The target is 6,7-dimethyl-8-ribityllumazine synthase from Bacillus anthracis, an enzyme of riboflavin biosynthesis.

Target sequence: MVFEGHLVGTGLKVGVVVGRFNEFITSKLLGGALDGLKRHGVEENDIDVAWVPGAFEIPLIAKKMANSGKYDAVITLGTVIRGATTHYDYVCNEVAKGVASLSLQTDIPVIFGVLTTETIEQAIERAGTKAGNKGYESAVAAIEMAHLSKHWA

Starting design, a 71-residue minibinder: QNWDDYSEEEKYQIKTFLIFLRFAAEAGDDEELEEDLAEFIKYMGEVGQYFKDYYKENGRDALLELLDSLR

Predicted structure:
């Protein structure tokens, strides 16, 4: 049997954690995520957004949201650019490991919507300009995973 | 205002905004361009206002030429 998550967001509750570092870029990611959730039927009152200082702080708040029992999925959004962030590889690895482990610990989807790029231009390309919006893609993934994971709830 | 008077953080933000403006202008998306200009003014004041005034006076294509010259 083939299991798939449908993309109807009606009735889902979603938490979003967004890093303030590179704020104009991350605000475009957040806008894309909110647009993606809204277009797929998630009610505005069922979305909570938490701003944290930067990508390194994302896993803690994502964990608190995921463990709260309040959400069907959590989206993490951030922007890490080489040269603009000291210890780029360290931050990228710690954020990715932190976020990946949360789904296994909490049994709800925690979506990795953090841009990790070499240049500012590369990040902007994926923040709603030339190469789509990573935030929007993360919203769609959150809806799909929320429904998929419910087959074995 | 002199470029060297800006902090490294301010310089980084200006560069970020200029790239957003360039991409919106390249796409011919006047609505996005105006939104990005409004945010630029919000964060950078007179610097953002300069680019908004330039756009209003000279149009999108001239703004794009200016932005390309600043790369």
């Amino acid at each position: 049997m083939v299991f798939e998550g449908h993309l109807v967001g009606t009735g889902l509750k979603v938490g979003v954690v967004v890093g303030r570092f590179n704020e104009f870029i991350t605000s475009k990611l957040l806008g894309g995520a909110l647009d993606g959730l809204k277009r797929h039927g998630v009610e505005e009152n069922d979305i909570d957004v938490a701003w944290v200082p930067g990508a390194f702080e994302i896993p803690l708040i994502a964990k608190k949201m995921a463990n709260s029992g309040k959400y069907d999925a959590v989206i993490t959004l951030g922007t890490v650019i080489r040269g603009a962030t000291t210890h780029y590889d360290y931050v990228c690895n710690e954020v990715a490991k932190g976020v990946a482990s949360l789904s296994l610990q909490t049994d709800i989807p925690v979506i990795f919507g953090v841009l990790t790029t070499e240049t500012i231009e590369q990040a902007i390309e994926r923040a709603g300009t030339k190469a789509g919006n990573k935030g929007y893609e993360s919203a769609v993934a959150a809806i799909e995973m929320a429904h998929l994971s419910k087959h074995w709830a | 205002q002199n470029w060297d008077d800006y902090s490294e953080e301010e310089k980084y933000q200006i560069k970020t905004f200029l790239i957003f403006l360039r991409f919106a202008a390249e796409a011919g998306d006047d609505e996005e361009l105006e939104e990005d200009l409004a945010e630029f003014i919000k964060y950078m004041g007179e610097v953002g206002q300069y680019f908004k005034d330039y756009y209003k006076e000279n149009g999108r294509d001239a703004l794009l030429e200016l932005l390309d010259s600043l790369r």

The site on the target centres on two helical stretches, one carrying F24 and I25, the other I120 and I124. Around this hydrophobic patch lie the target's N22, E23, K28, E121, E125 and K130. The binder lays its first helix across the patch, while its second helix meets target E23, F24 and K28.

Every structure and outcome here is computed, and none is measured. Each step applies its mutations to the best design so far, initially the starting binder.

Step 1. Statement: T16->I, I19->T and F23->Y would impair predicted recognition of the target. True?

Prediction: Not true; recognition is expected to stay steady. In the first helix, I16 keeps threonine's contacts with target I25 and I120, while the smaller T19 loses target I120 and E121. Binder Y23 gains a hydrogen bond to target E125, but binder R22 loses its salt bridge to target E121. Gains and losses may cancel, and the starting design stays.

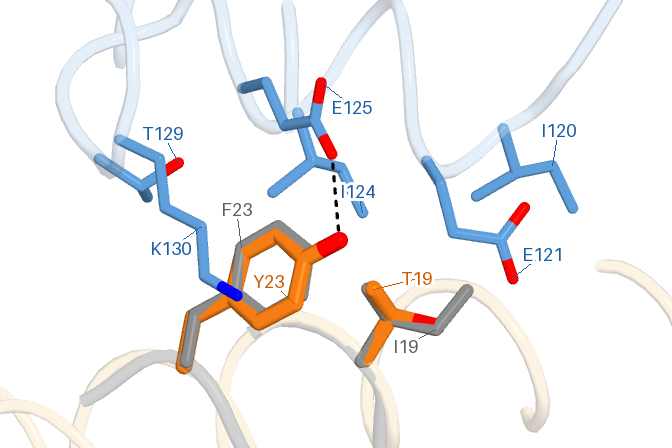
F23->Y and I19->T, with old side chains gray, new ones orange, and target residues, including I120, I124 and E125, blue. These views use one predicted model apiece and draw its polar contacts as dashes; some don't hold up in repeat predictions, and the text doesn't count them.

Step 2. Would Y12->V and Y43->M hurt how the binder is predicted to stick?

Prediction: No, they should help slightly. In the first helix, Y12 hydrogen-bonds to target N22 and rests against I120, whereas V12 only grazes them. In the second, M43 keeps contact with target E23 but lacks tyrosine's hydrogen bond. These contacts do not explain the gain. Both mutations are carried forward.

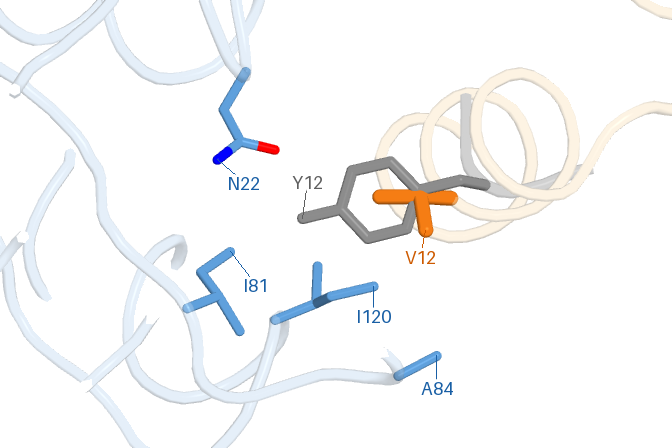
Y12->V beside target N22, I81, A84 and I120.

Step 3. Summarise the predicted binding consequence of E39->A.

Prediction: Enhanced binding in the model. This second-helix position lies against target F24 before and after. Alanine plausibly suits that ring better because it spares a carboxylate from sitting beside a hydrophobic surface. A39 is kept.

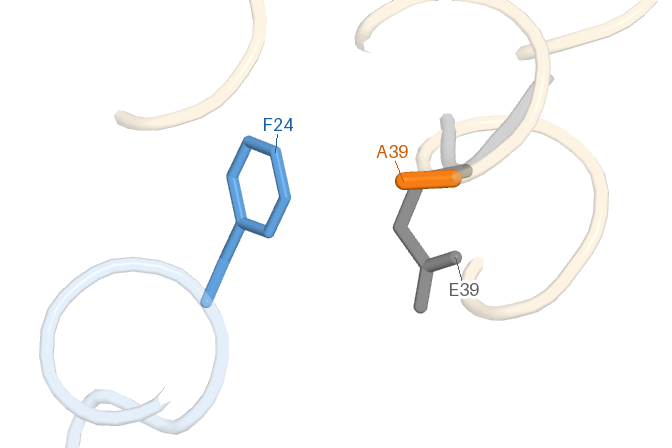
E39->A beside target F24.

Step 4. Do T16->I and I19->T cost us any predicted binding?

Prediction: No cost; modelled binding holds. Binder T16 now touches only target I25, and isoleucine adds N22 and I120. Meanwhile binder T19 gives up target I120 and E121, keeping I124. New polar links, from binder Q13 to target N22 and binder R71 to target E121, bring no net gain. Neither mutation is kept.

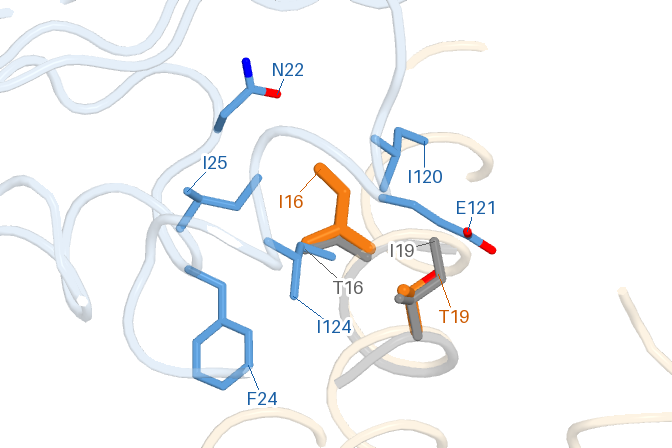
T16->I and I19->T with target N22, I25, I120, E121 and I124.

Step 5. Could you tell me whether F23->Y improves predicted affinity?

Prediction: No, computed affinity drops. Tyrosine keeps target I124, T129 and K130 but loses E121 and E125, and binder R22 loses its salt bridge. Unlike in step 1, the hydroxyl makes no hydrogen bond to the target, so it may shed water without compensation. Binder F23 stays.

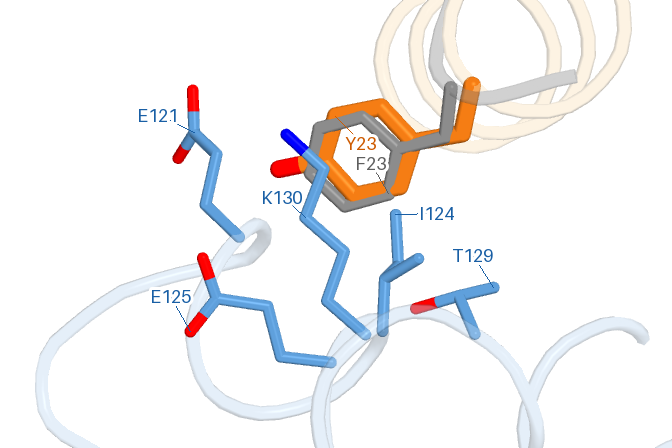
F23->Y among target E121, I124, E125, T129 and K130.

Step 6. Is the variant with F17->M and I19->M expected to bind more tightly or more loosely than the best design so far?

Prediction: Far more loosely, as modelled, so it is dropped. In the first helix, F17 meets target F24, and I19 meets target I120, E121 and I124. The variant cannot be placed reliably, so its contacts are unknown. Flexible methionines may define the surface less well, though neither is tested alone.

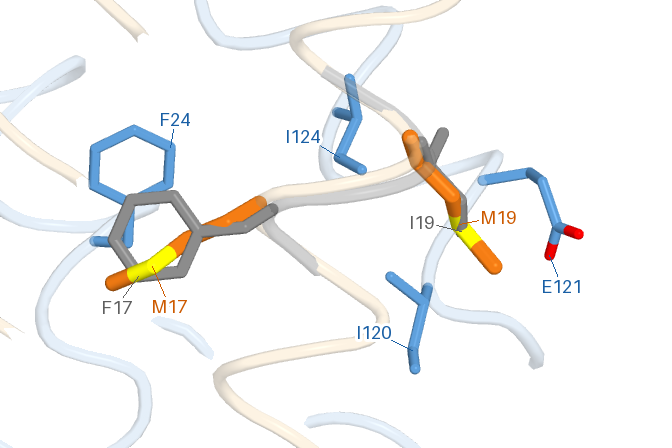
F17->M and I19->M with target F24, I120, E121 and I124.

Step 7. Statement: V12->F, T16->I and F23->Y would impair predicted recognition. True?

Prediction: Not true; it is computed to stay about level. Binder F12 settles against target I81 and I120, and binder I16 adds target I120. Binder Y23 hydrogen-bonds to target E125 but leaves E121, which also loses its salt bridge with binder R22. Better packing may offset a cost of the tyrosine. Nothing is carried forward.

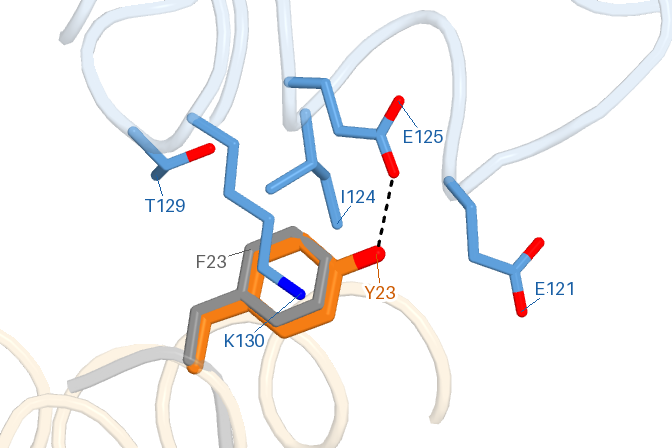
F23->Y near target E121, I124, E125 and K130.

Step 8. Would F23->T, D36->Y and A39->E hurt the binder's predicted grip?

Prediction: Yes, they are expected to hurt badly, and are discarded. No dependable complex emerges. The mutations remove a ring spanning target E121, I124, E125, T129 and K130, take away the second-helix aspartate paired with target K28, and undo step 3. Any of these could contribute.

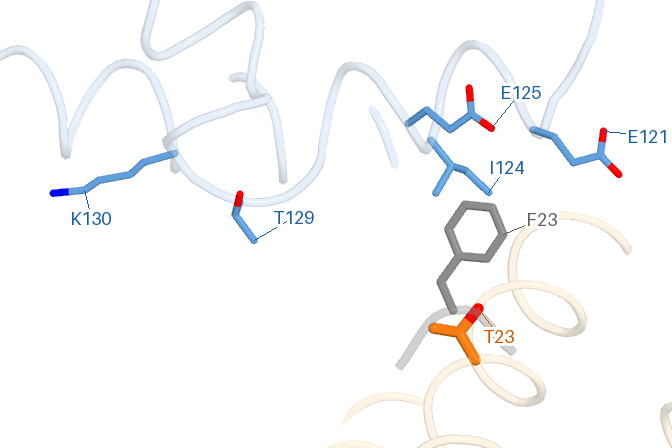
F23->T with target E121, I124, E125, T129 and K130.

Step 9. Summarise the predicted effect on binding of F20->A, M43->K and N58->H.

Prediction: Greatly reduced binding in the model. First-helix F20 touches target F24, I25, K28, I124 and T129, while alanine reaches only F24. Binder position 43 merely brushes target E23 either way, and position 58, in the third helix, makes no stable contact. Lost packing is a likely cause, though not an isolated one. None is kept.

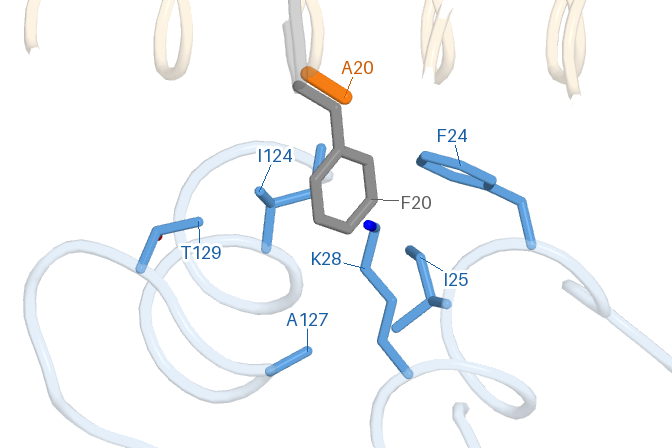
F20->A among target F24, I25, K28, I124 and T129.

Step 10. Does F23->R cost us anything in predicted binding?

Prediction: Yes, much of the computed binding is lost, and the mutation is rejected. The binder no longer has a reliable placement. Although target E121 and E125 offer opposite charges, a flexible, charged side chain is probably a poor substitute for the ring lying on target I124.

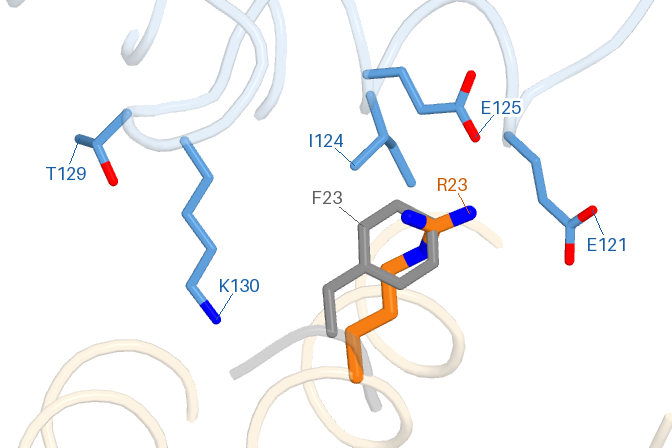
F23->R beside target E121, I124, E125 and K130.

Step 11. Please tell me whether F17->L, F20->W and M43->I improve predicted affinity.

Prediction: No, modelled affinity falls steeply. Binder L17 still meets target F24, I43 meets target E23 and F24, and W20 trades target I25 for A127. Binder I19 loses target E121, and binder E26 loses its salt bridge to target K130. The bulky indole may shift the helix, or leucine may cover target F24 less well. All are discarded.

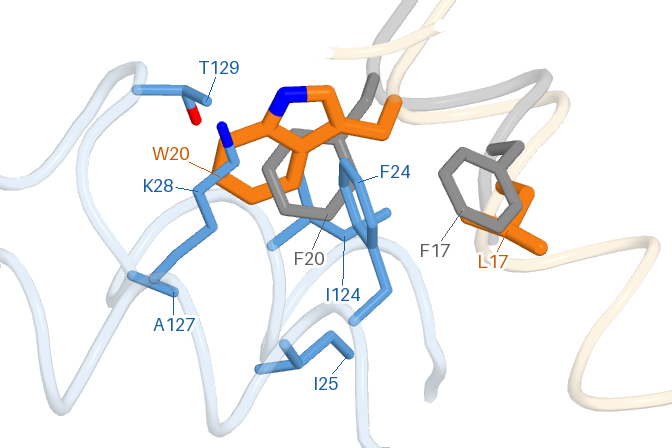
F20->W and F17->L with target F24, I25, K28, I124 and A127.

Step 12. With E9->D, F20->A and F23->I, is predicted binding tighter or looser?

Prediction: Looser, by the computation, so none is kept. Binder A20 retains only target F24, I23 scarcely reaches target E121 and I124, and binder R22 and E26 lose their salt bridges. Earlier in the first helix, D9 and V12 pick up target F21, and T16 hydrogen-bonds to target N22, apparently too little to replace both rings.

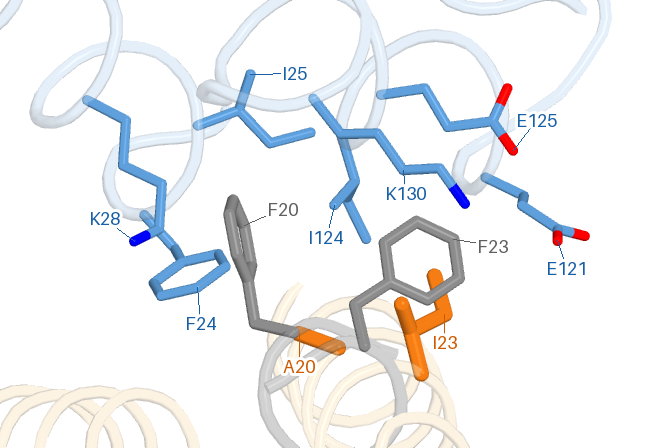
F20->A and F23->I with target F24, I25, E121 and I124.

Step 13. Statement: T16->I alone would impair predicted recognition. True?

Prediction: Not true; expected recognition is about unchanged. Isoleucine extends this position's contacts from target I25 to I120 and I124, while binder I19 loses target E121. The added hydrophobic contact brings no clear benefit alone, and binder T16 stays.

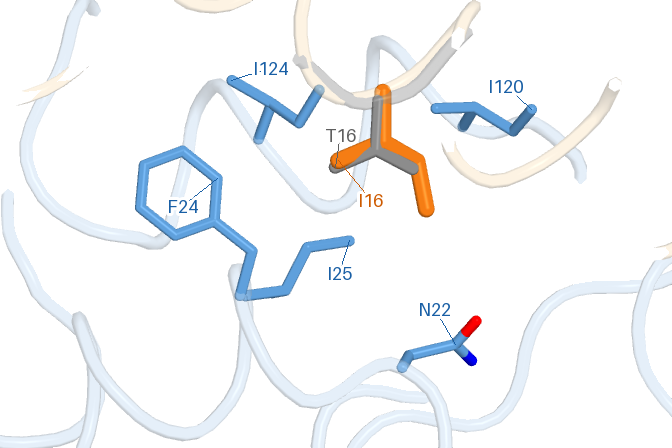
T16->I among target N22, F24, I25, I120 and I124.

Step 14. Would F17->K, F20->Y and E26->Y hurt how well the modelled binder sticks?

Prediction: Yes, they are predicted to hurt severely, and are dropped. Without a trustworthy complex, only the old contacts offer clues. The mutations put a charge where a ring met target F24, add a hydroxyl over the hydrophobic patch, and remove the acidic partner of target K130.

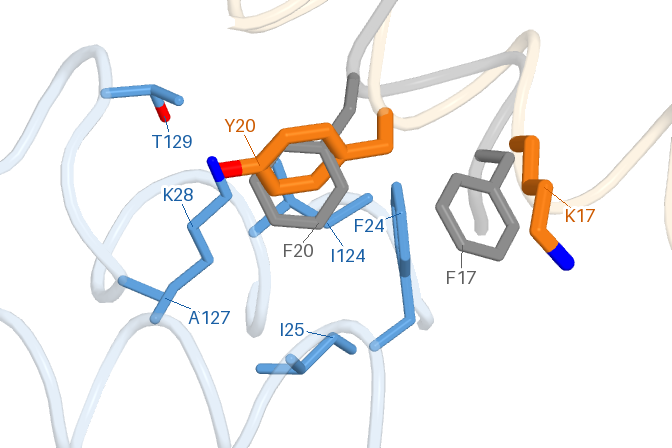
F20->Y and F17->K with target F24, I25, K28 and I124.

Step 15. Summarise the predicted binding consequence of V12->F, T16->I and F20->A.

Prediction: Enhanced binding, as computed. Where valine made little contact, binder F12 lies against target I81, I120 and the loop residues G83 and A84. Binder I16 spreads from target I25 to N22, F24 and I120, and binder Q13 hydrogen-bonds to target N22. Binder A20 keeps only target F24, F23 loses target T129, and E26 loses target K130.

Binder A20 accompanies losses in steps 9 and 12, and F12 with I16 brings no net gain in step 7, so the combination seems to matter. A small residue at position 20 may let the larger ones at 12 and 16 settle closer. All three are carried forward.

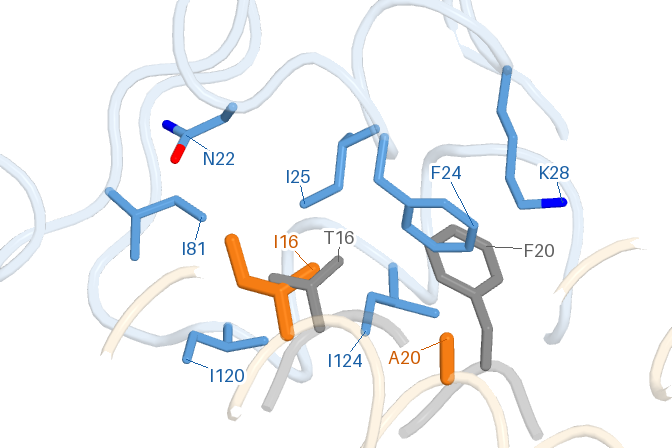
T16->I and F20->A with target N22, F24, I25, I81 and I120.

Step 16. Does A20->Y cost us any predicted binding?

Prediction: Yes, modelled binding weakens. Tyrosine adds target K28, I124 and T129 and a hydrogen bond to the backbone of target A127, and salt bridges form elsewhere. However, binder F12 leaves target G83 and A84, and binder I16 leaves target F24. That packing seems worth more than the additions, so A20 stays.

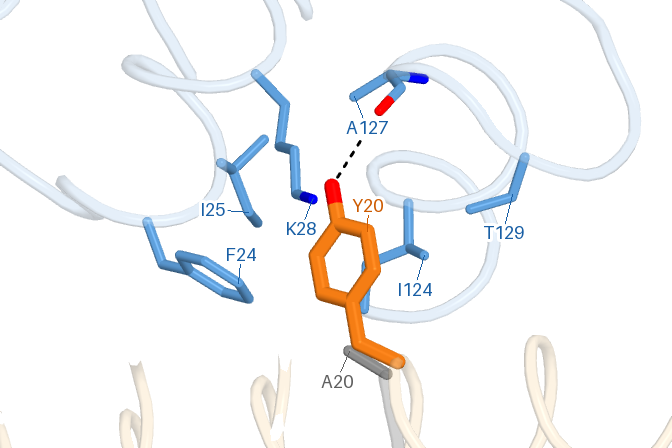
A20->Y among target F24, K28, I124, A127 and T129.

Step 17. Could you say whether I19->T, F23->I and M43->E improve predicted affinity?

Prediction: No, computed affinity is steady. Binder T19 keeps target I120, E121 and I124, while I23 retains only target I124. Binder E43 replaces packing against target E23 and F24 with a like charge near E23. The contacts do not explain why this costs so little. None is adopted.

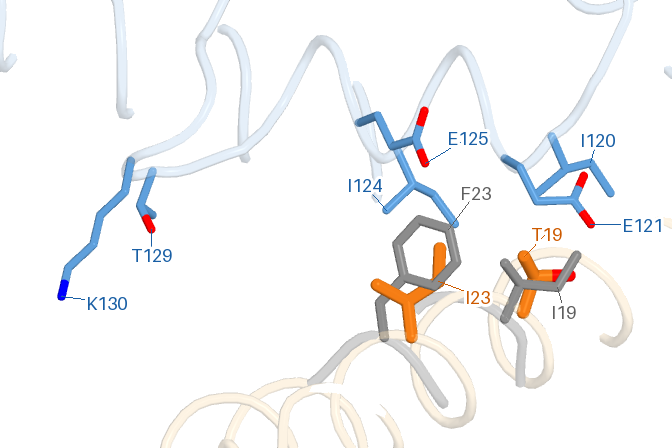
I19->T and F23->I with target I120, E121, I124 and E125.

Step 18. Is the F23->I variant predicted to bind more tightly or more loosely than the best design so far?

Prediction: Neither; it is expected to bind about as well. The ring's contacts with target E121, I124, E125 and K130 dwindle to a light touch on I124, while binder D29 forms a salt bridge with target K130. That bridge may compensate, or the interface may now lean more on binder F12 and I16. F23 stays.

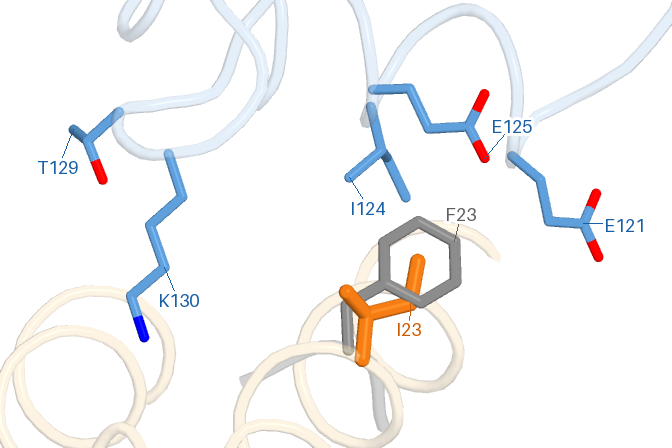
F23->I beside target E121, I124, E125 and K130.

Step 19. Statement: I19->T and F23->Y would impair predicted recognition. True?

Prediction: Not true; modelled recognition holds steady. Both positions keep their contacts, and binder Y23 adds a hydrogen bond to target E125, which may just repay the cost of desolvating its hydroxyl. Neither mutation is kept.

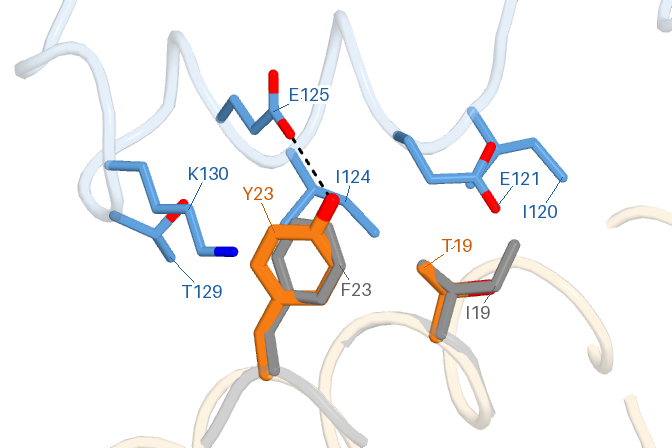
F23->Y and I19->T with target I120, E121, I124, E125 and K130.

The best design overall comes from step 15 and differs from the start by Y12->F, T16->I, F20->A, E39->A and Y43->M. It is predicted to bind far better than the starting design, with moderate confidence in its modelled interface.

Final sequence: QNWDDYSEEEKFQIKIFLIALRFAAEAGDDEELEEDLAAFIKMMGEVGQYFKDYYKENGRDALLELLDSLR

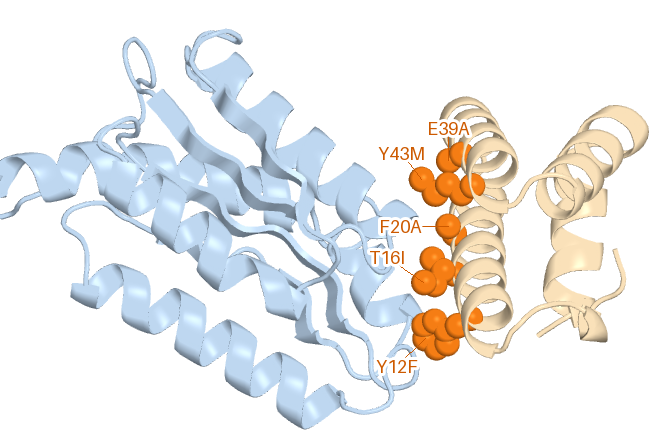
The whole final complex, with the target pale blue, the binder pale orange, and side chains that differ from the start as orange spheres.

The predictions favor a hydrophobic face on the binder's first helix, built as a set: phenylalanine at 12 against target I81, G83, A84 and I120, isoleucine at 16 over target F24, I25 and I120, and alanine at 20. Binder F17 lies against target F24, and every variant replacing it fares far worse, though always with other mutations. Binder position 19 accepts isoleucine or threonine in the combinations tried. Phenylalanine suits position 23, over target I124, and isoleucine or tyrosine appears tolerable there once the set is in place.

On the second helix, the predictions favor a small, uncharged residue at 39 beside target F24, while 43 carries methionine but seems less demanding. At the rim, binder Q13 pairs with target N22, R22 with target E121, and E32 and D36 with target K28. The predictions argue against arginine at binder position 23, glutamate at 39, shrinking 20 without the larger nonpolar residues at 12 and 16, and putting a bulky tyrosine at 20 once they are there.